Nanobody substitutions against a bacterial DUF86 domain-containing protein

The target is a bacterial protein containing a DUF86 domain, and the binder is a nanobody (VHH) of 122 residues.

Target sequence: MSISERYRQILERIDQESDHLYEILPESTNKALRLVDIATEELQDLVDSVGEIPQFQLEAKLSPVLLDAHGYLDRARVMLEKDGHQRAVDIIWELEQGIYRLLNDL

Starting nanobody: QVQLQESGGGSVQAGGSLTLSCAASGYTLGKYVIGWFRQAPGKENEGVAAIALSDGTTTYADSVKGRFTISRDNAKDTVYLRMNSLKPEDTAIYYCASSRRLSLSADTYLYWGQGTQVTVSS

The two are predicted to dock like this:
Amino acid sequence: MSISERYRQILERIDQESDHLYEILPESTNKALRLVDIATEELQDLVDSVGEIPQFQLEAKLSPVLLDAHGYLDRARVMLEKDGHQRAVDIIWELEQGIYRLLNDL
Amino acid sequence: QVQLQESGGGSVQAGGSLTLSCAASGYTLGKYVIGWFRQAPGKENEGVAAIALSDGTTTYADSVKGRFTISRDNAKDTVYLRMNSLKPEDTAIYYCASSRRLSLSADTYLYWGQGTQVTVSS
């Protein structure tokens, strides 16, 4: 699977899980869910052009975006853990691992 | 990122009407709810009305039911608040905001416009 296909797959997964988190979590968690939305939007900004990035530019172009999205997800996970939302914590942790695996392959 | 711009504010006499507009843009805007909020001097921010862009579902604060109508433009990313039978207590800065939840709670809203002043004189 190409880097661009893996990038789009990560975004699709985060978008689907964000919808799921909004279904299962109460309004009291909206600040954490806002961070997940920001992570989604950061990844969206590049999605239409990611397939046109030359191989030698992939790390420089993708790493900042992926690291920012990872950071937003991690902040959301920490907030949700403090409030005892363990299922949401596990979901976000898996999303973070997906980002980290792509980062390692750049 | 969702960007929001209000317009249509102004001064009107009690019993009058105004229509506010919120121009919204952003990726996957159809997943969002647009809400109108207001803040009068010395008062807390109050949810007025909200509309889900996905299906047009609306909610209203009890204080404006029957007087205000929230609507959307299908061809443009614009949400309207038509305000009829205006009262002096409707005087406030009106903000549009976006959320992923249909709610009148300001805490659910991620992005906010700059605000537009509405003044209703007796």

The site is largely helical and rich in acidic residues, including the target's Asp15, Asp19, Asp37, Glu41, Asp45 and Asp48. Among them lie Tyr22, Asn30, Arg34, Gln44 and a loop containing Leu25, Pro26 and Glu27. Both chains are numbered sequentially, without an antibody numbering scheme.

All structures and changes in binding described here are computed predictions, not measurements. Each round makes substitutions in the parent, the best design so far, and is compared with it. The starting nanobody has no reliably predicted pose.

Round 1. Y27R+R100E+S105A, spanning CDR1 and CDR3, is predicted to weaken binding. It adds a positive charge, reverses another and removes a hydroxyl. Neither design is placed reliably on the target, so contacts cannot explain the result.

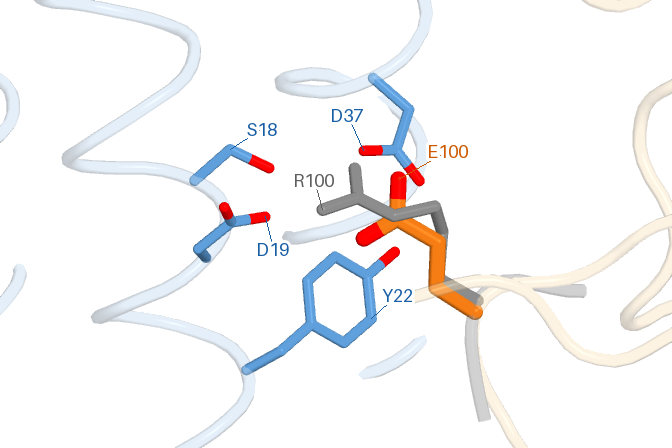
R100E near target Ser18, Asp19, Tyr22 and Asp37, with the old side chain gray, the new one orange and target residues blue. Each close-up shows one of several predicted models, with close polar atoms joined by dashes; the discussion ignores those that don't recur across predictions.

Round 2. R101P+S105R+L110V, all in CDR3, comes out behind in the prediction. Proline restricts the backbone, an arginine is in effect moved along the loop, and valine shortens a hydrophobic side chain. The pose remains uncertain, as does the cause.

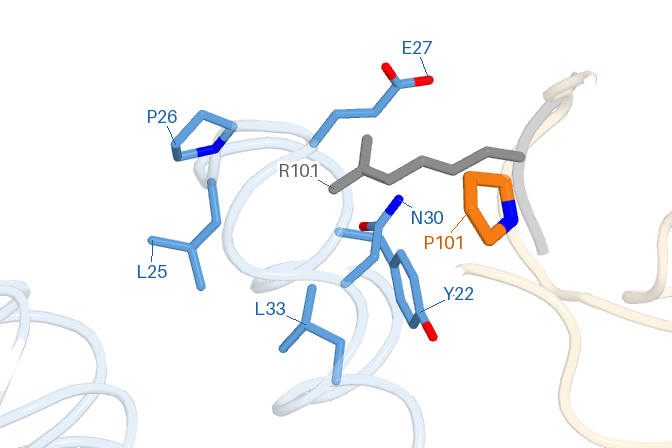
R101P near target Tyr22, Glu27 and Asn30.

Round 3. The CDR3 pair R100K+Y111R is predicted to weaken binding. It keeps one positive charge and adds another in place of an aromatic ring, yet yields no dependable pose. Extra positive charge is apparently not enough, even against an acidic target.

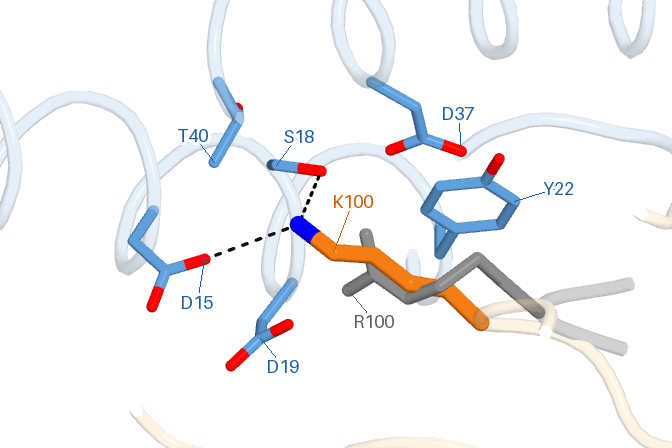
R100K near target Asp15, Asp19 and Asp37.

Round 4. With R100Q+D107T+Y111W in CDR3, the nanobody falls behind the parent in the prediction. Two charged residues become neutral and an aromatic ring grows, but there are still no trustworthy contacts to interpret.

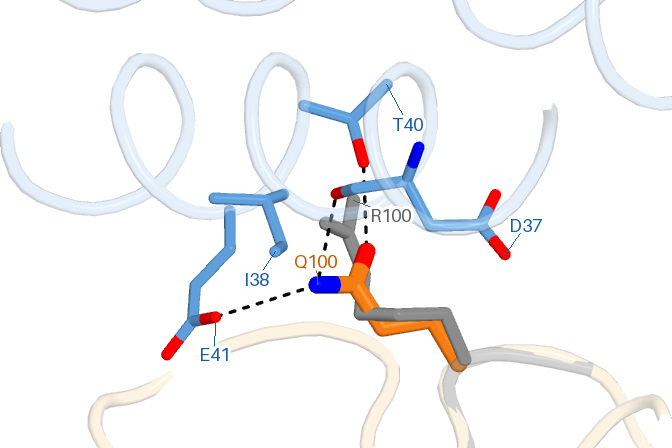
R100Q near target Asp37, Ile38, Thr40 and Glu41, with the old binder overlaid on the new pose.

Round 5. R101G+Y111I is predicted to weaken binding. CDR3 gives up a charged side chain and a phenol, both able to form hydrogen bonds. Whether that matters here is unclear, since the binder's placement stays unresolved.

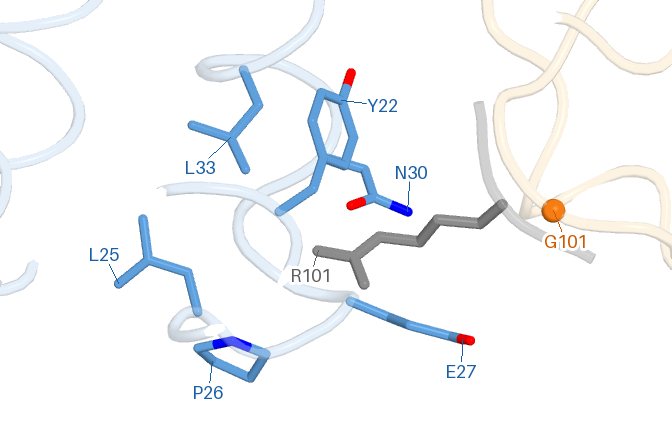
R101G near target Tyr22, Leu25, Pro26 and Glu27.

Round 6. Y27S+R100Y comes out behind in the prediction. Removing a tyrosine from CDR1 and introducing one in CDR3 produces no credible interface to examine, and the starting design remains the parent.

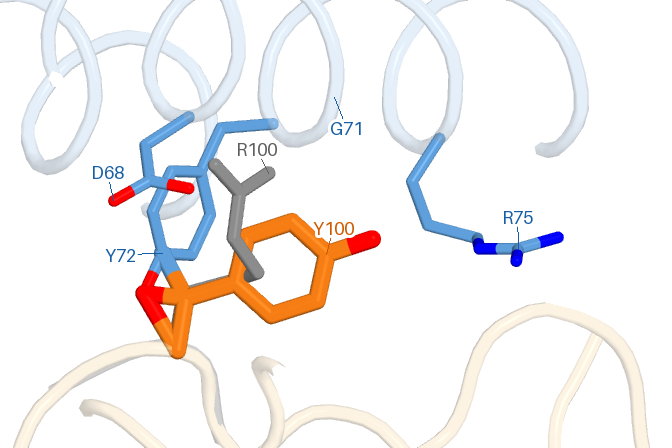
R100Y near target Asp68, Tyr72 and Arg75, with the old binder overlaid on the new pose.

Round 7. G30Y+K31R+T108I is predicted to strengthen binding, and a defined pose emerges. In CDR1, Arg31 forms a salt bridge with the target's Asp15, while Tyr30 finds no consistent partner. In CDR3, Ile108 rests against the target's Tyr22 and Asn30. Charge pairing and a larger nonpolar surface plausibly help, though their shares cannot be separated. This design becomes the parent.

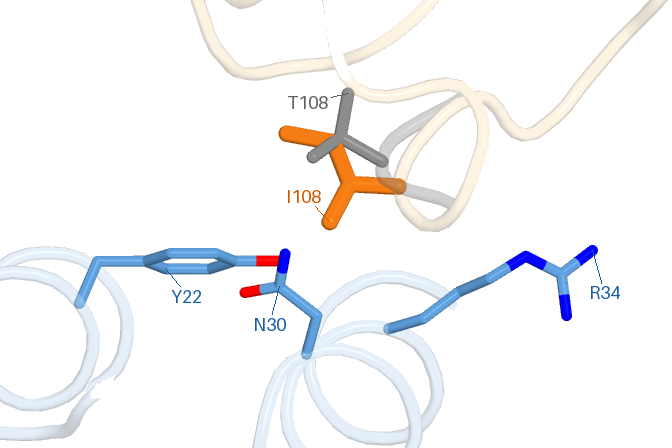
T108I near target Tyr22, Asn30 and Arg34, with the old binder overlaid on the new pose.

Round 8. The CDR3 substitutions R100L+D107K are predicted to weaken binding greatly, and the pose becomes unreliable. In the parent, Arg100 forms salt bridges with the target's Asp15 and Glu41 and lies against Asp37, whereas the binder's Asp107 only grazes target Asn30 and Arg34. Leucine cannot pair with carboxylates, a likely cost, but a lysine near Arg34 may also be unfavorable.

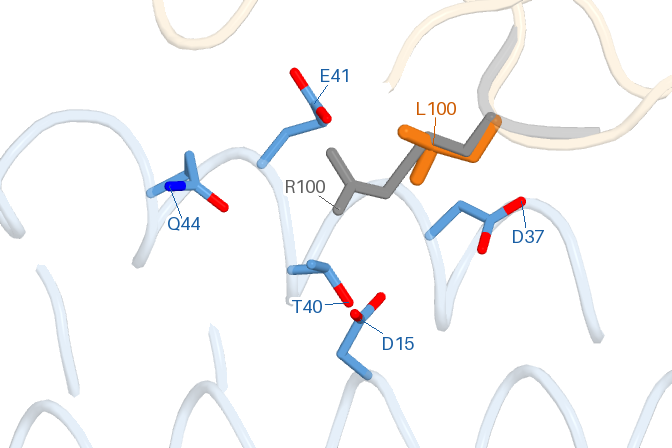
R100L near target Asp15, Asp37 and Glu41, with the variant overlaid on the earlier pose.

Round 9. V33T+S103R comes out far ahead in the prediction and becomes the parent. In CDR3, Arg103 reaches the target's Tyr22, where serine had no lasting contact; arginine's long chain and flat guanidinium suit an aromatic neighbor. Position 33 in CDR1 has no stable contact before or after, though it could act indirectly. The binder's Arg31 also settles against target Gln44, and its Asp107 against target Asn30.

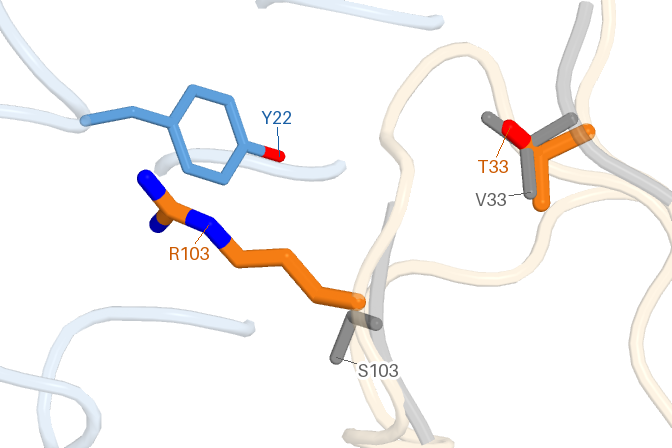
S103R and V33T, shown with target Tyr22.

Round 10. For R31G+D107I, the prediction is much weaker binding. Glycine in CDR1 gives up the contact between Arg31 and the target's Gln44. In CDR3, Ile107 keeps the contact with target Asn30, adds one with target Lys31 and hydrogen-bonds through its backbone to Arg34. These additions evidently fail to offset the loss of the arginine, the aspartate or both.

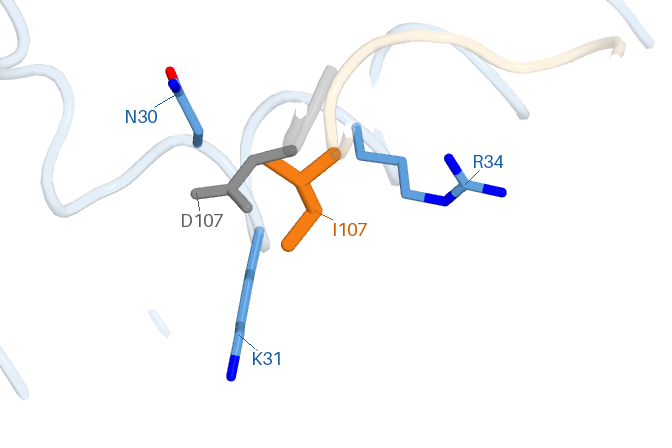
D107I near target Asn30, Lys31 and Arg34.

Round 11. Y32R+T33S+I108D falls far behind in the prediction, leaving no dependable pose. The parent's Tyr32, in CDR1, lies against the target's Glu41 and hydrogen-bonds to it, while its Ile108, in CDR3, covers target Tyr22 and Asn30. Aspartate is probably a poor substitute on that uncharged patch, but losing the tyrosine could matter too. The binder's Thr33 has no regular partner to lose.

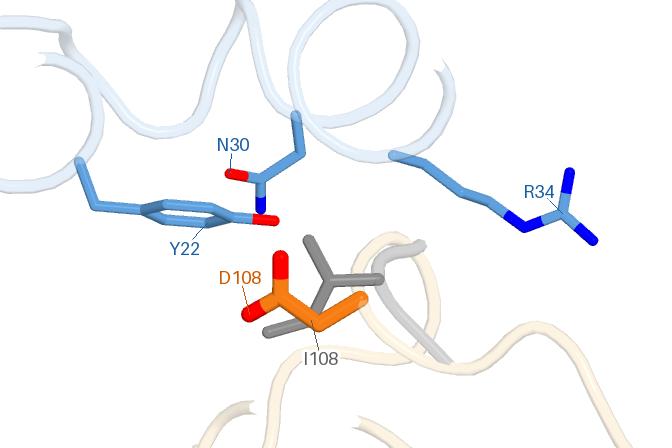
I108D near target Tyr22, Asn30 and Arg34, with the variant overlaid on the earlier pose.

Round 12. The conservative pair R31K+D107N is predicted to weaken binding. Lysine in CDR1 only brushes the target's Gln44, against which arginine packs, and the binder's Arg100 loses its packing against Glu41. In CDR3, Asn107 adds a hydrogen bond to target Asn30, Arg101 gains contacts with Asp15 and Asp19, and Ser105 bonds to Glu27. The losses may outweigh these gains, but the contacts do not settle why.

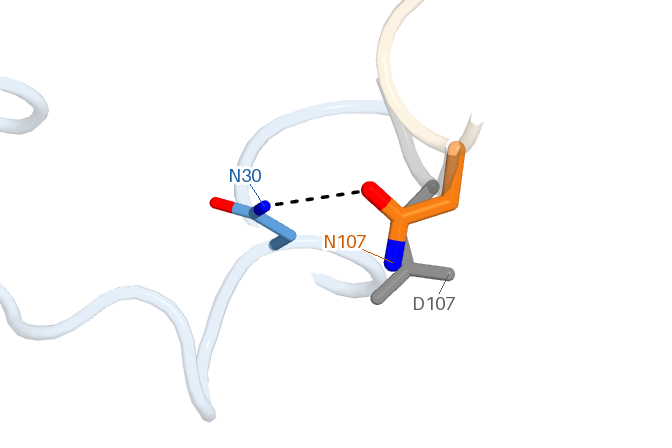
D107N beside target Asn30.

Round 13. Y32R+S105Y comes out behind in the prediction. In CDR1, Arg32 replaces tyrosine's hydrogen bond and packing at the target's Glu41 with a salt bridge. In CDR3, Tyr105 leans on target Glu27, which serine only skims. The binder's Tyr27, Thr28 and Arg101 gain contacts with target Asp45, Gln44 and Asp15, respectively, but its Arg103 leaves Tyr22. The lost packing may be worth more than the new charge pairs.

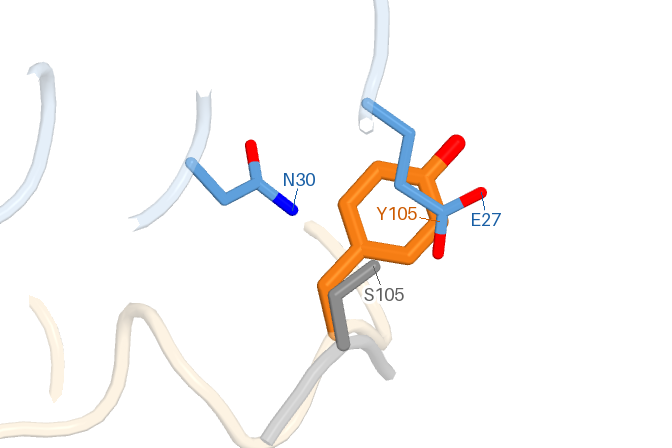
S105Y near target Glu27 and Asn30.

Round 14. R101L+D107T, both in CDR3, is predicted to weaken binding sharply, and no reliable pose survives. The parent's Arg101 forms salt bridges with the target's Asp19 and Asp37, hydrogen-bonds to Ser18, and packs against Ser18 and Tyr22. Leucine can supply none of the polar interactions. That is the likelier cause, although replacing Asp107 beside target Asn30 may contribute.

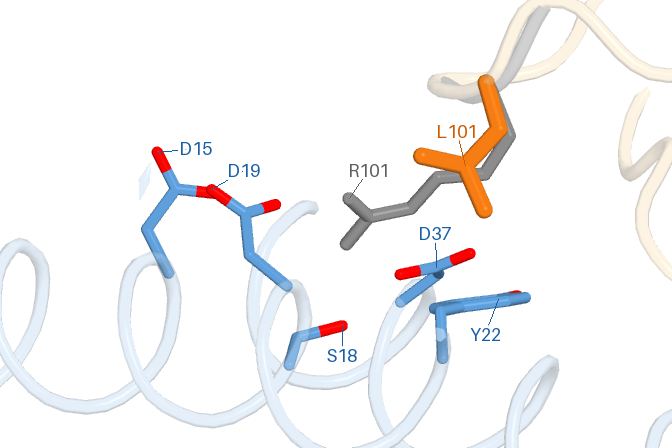
R101L near target Ser18, Asp19, Tyr22 and Asp37, with the variant overlaid on the earlier pose.

Round 15. Y32S+R103S, in CDR1 and CDR3, trails the parent in the prediction. The serines appear too short to reach the target's Glu41 and Tyr22, respectively, and both contacts vanish. The binder's Tyr111 also loses its hydrogen bond to Glu41, and its Asp107 shifts from target Asn30 to Lys31.

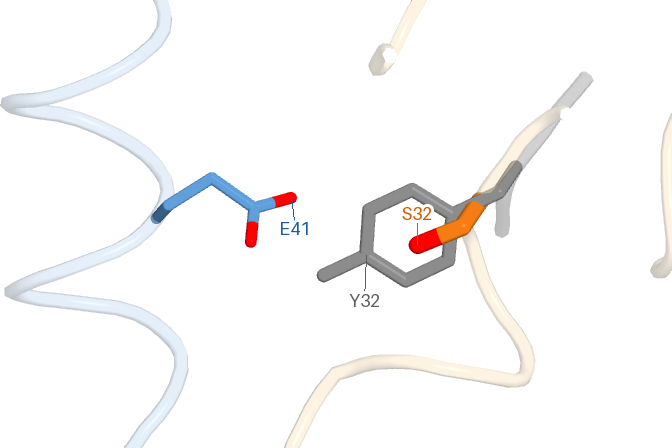
Y32S near target Glu41.

Round 16. R101K+L110F, within CDR3, is predicted to weaken binding. Lys101 retains arginine's partners and adds a salt bridge to the target's Asp15. Phe110 keeps leucine's contacts with target Arg34, Asp37 and Glu41 and extends to Ile38. The binder's Arg103 also gains contacts with Leu25, Glu27 and Asn30. The contacts do not explain this outcome, a reminder that a busier interface need not be a better one.

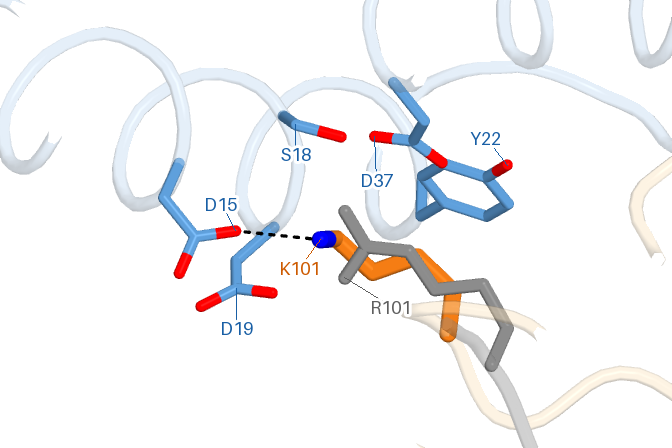
R101K near target Asp15, Ser18, Asp19, Tyr22 and Asp37.

Round 17. T28G+L102G comes out ahead in the prediction and becomes the parent. Thr28 in CDR1 only grazes the target's Asp48, Leu102 in CDR3 has no persistent contact, and neither glycine gains one. The gains lie nearby: the binder's Arg31 hydrogen-bonds to target Gln44, and its Arg101 engages Asp15 through both a salt bridge and a hydrogen bond to the backbone. Glycine's small size and backbone freedom may let these arginines settle more favorably.

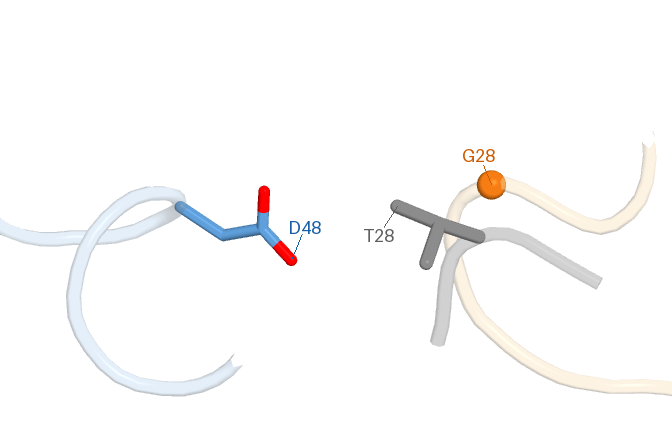
T28G near target Asp48.

Round 18. Y32Q+R103D+L110W is predicted to weaken binding substantially, and the pose changes. In the parent, Arg103 of CDR3 hydrogen-bonds to the target's Asn30 and to the backbone of Tyr22, Leu25 and Pro26, and packs against Tyr22 and Glu27. Aspartate loses this network and brings a negative charge close to Glu27, probably causing repulsion. In CDR1, Gln32 loses tyrosine's hold on target Glu41, while Trp110 in CDR3 keeps Arg34 but also loses Glu41. Any of the three could contribute.

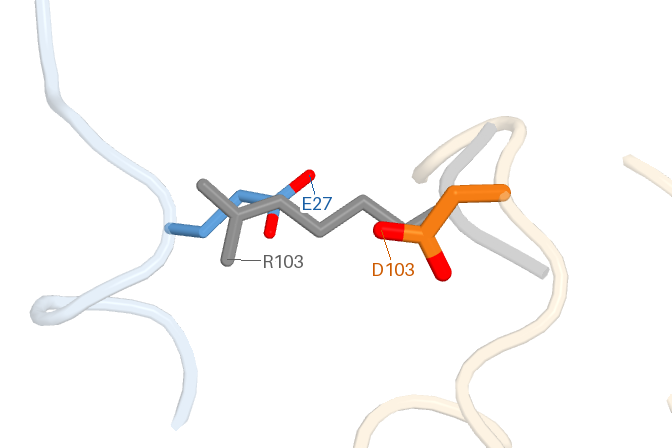
R103D near target Glu27, with the old binder overlaid on the new pose.

The best design is that of round 17, which carries T28G+G30Y+K31R+V33T+L102G+S103R+T108I. It comes out far ahead of the starting nanobody in the prediction, with a confidently modelled interface.

Final nanobody: QVQLQESGGGSVQAGGSLTLSCAASGYGLYRYTIGWFRQAPGKENEGVAAIALSDGTTTYADSVKGRFTISRDNAKDTVYLRMNSLKPEDTAIYYCASSRRGRLSADIYLYWGQGTQVTVSS

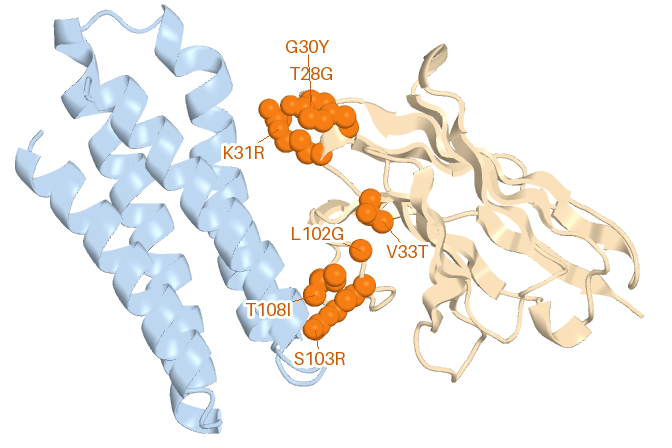
The final complex, with the target pale blue, the binder pale orange and side chains that differ from the start as orange spheres.

The predictions favor a binder that meets this acidic surface with well-placed arginines, although no substitution is tested alone. In CDR3, Arg100 pairs with the target's Asp15 and Glu41, Arg101 with Asp15, Asp19 and Asp37, and Arg103 donates hydrogen bonds around the Leu25–Glu27 loop. In CDR1, Arg31 engages target Gln44 and Asp48.

Around these charges, the favored binder offers tyrosines at 32 and 111 to the target's Glu41, Ile108 to Tyr22 and Asn30, and a moderately sized Leu110 to Arg34 and Glu41. Smaller polar groups complete the interface: the binder's Ser105, Asp107 and framework Gln1 hydrogen-bond to target Glu27, Asn30 and Asp45, respectively, and the Tyr109 backbone to Arg34. Glycines at 28 and 102 are favored as a pair, apparently indirectly.

The predictions argue against designs with leucine at binder position 100 or 101, aspartate at 103 or 108, or replacements for Tyr32 or Asp107. Even lysine in place of an interface arginine appears only in designs that fall behind, suggesting that shape and hydrogen-bond geometry matter alongside charge.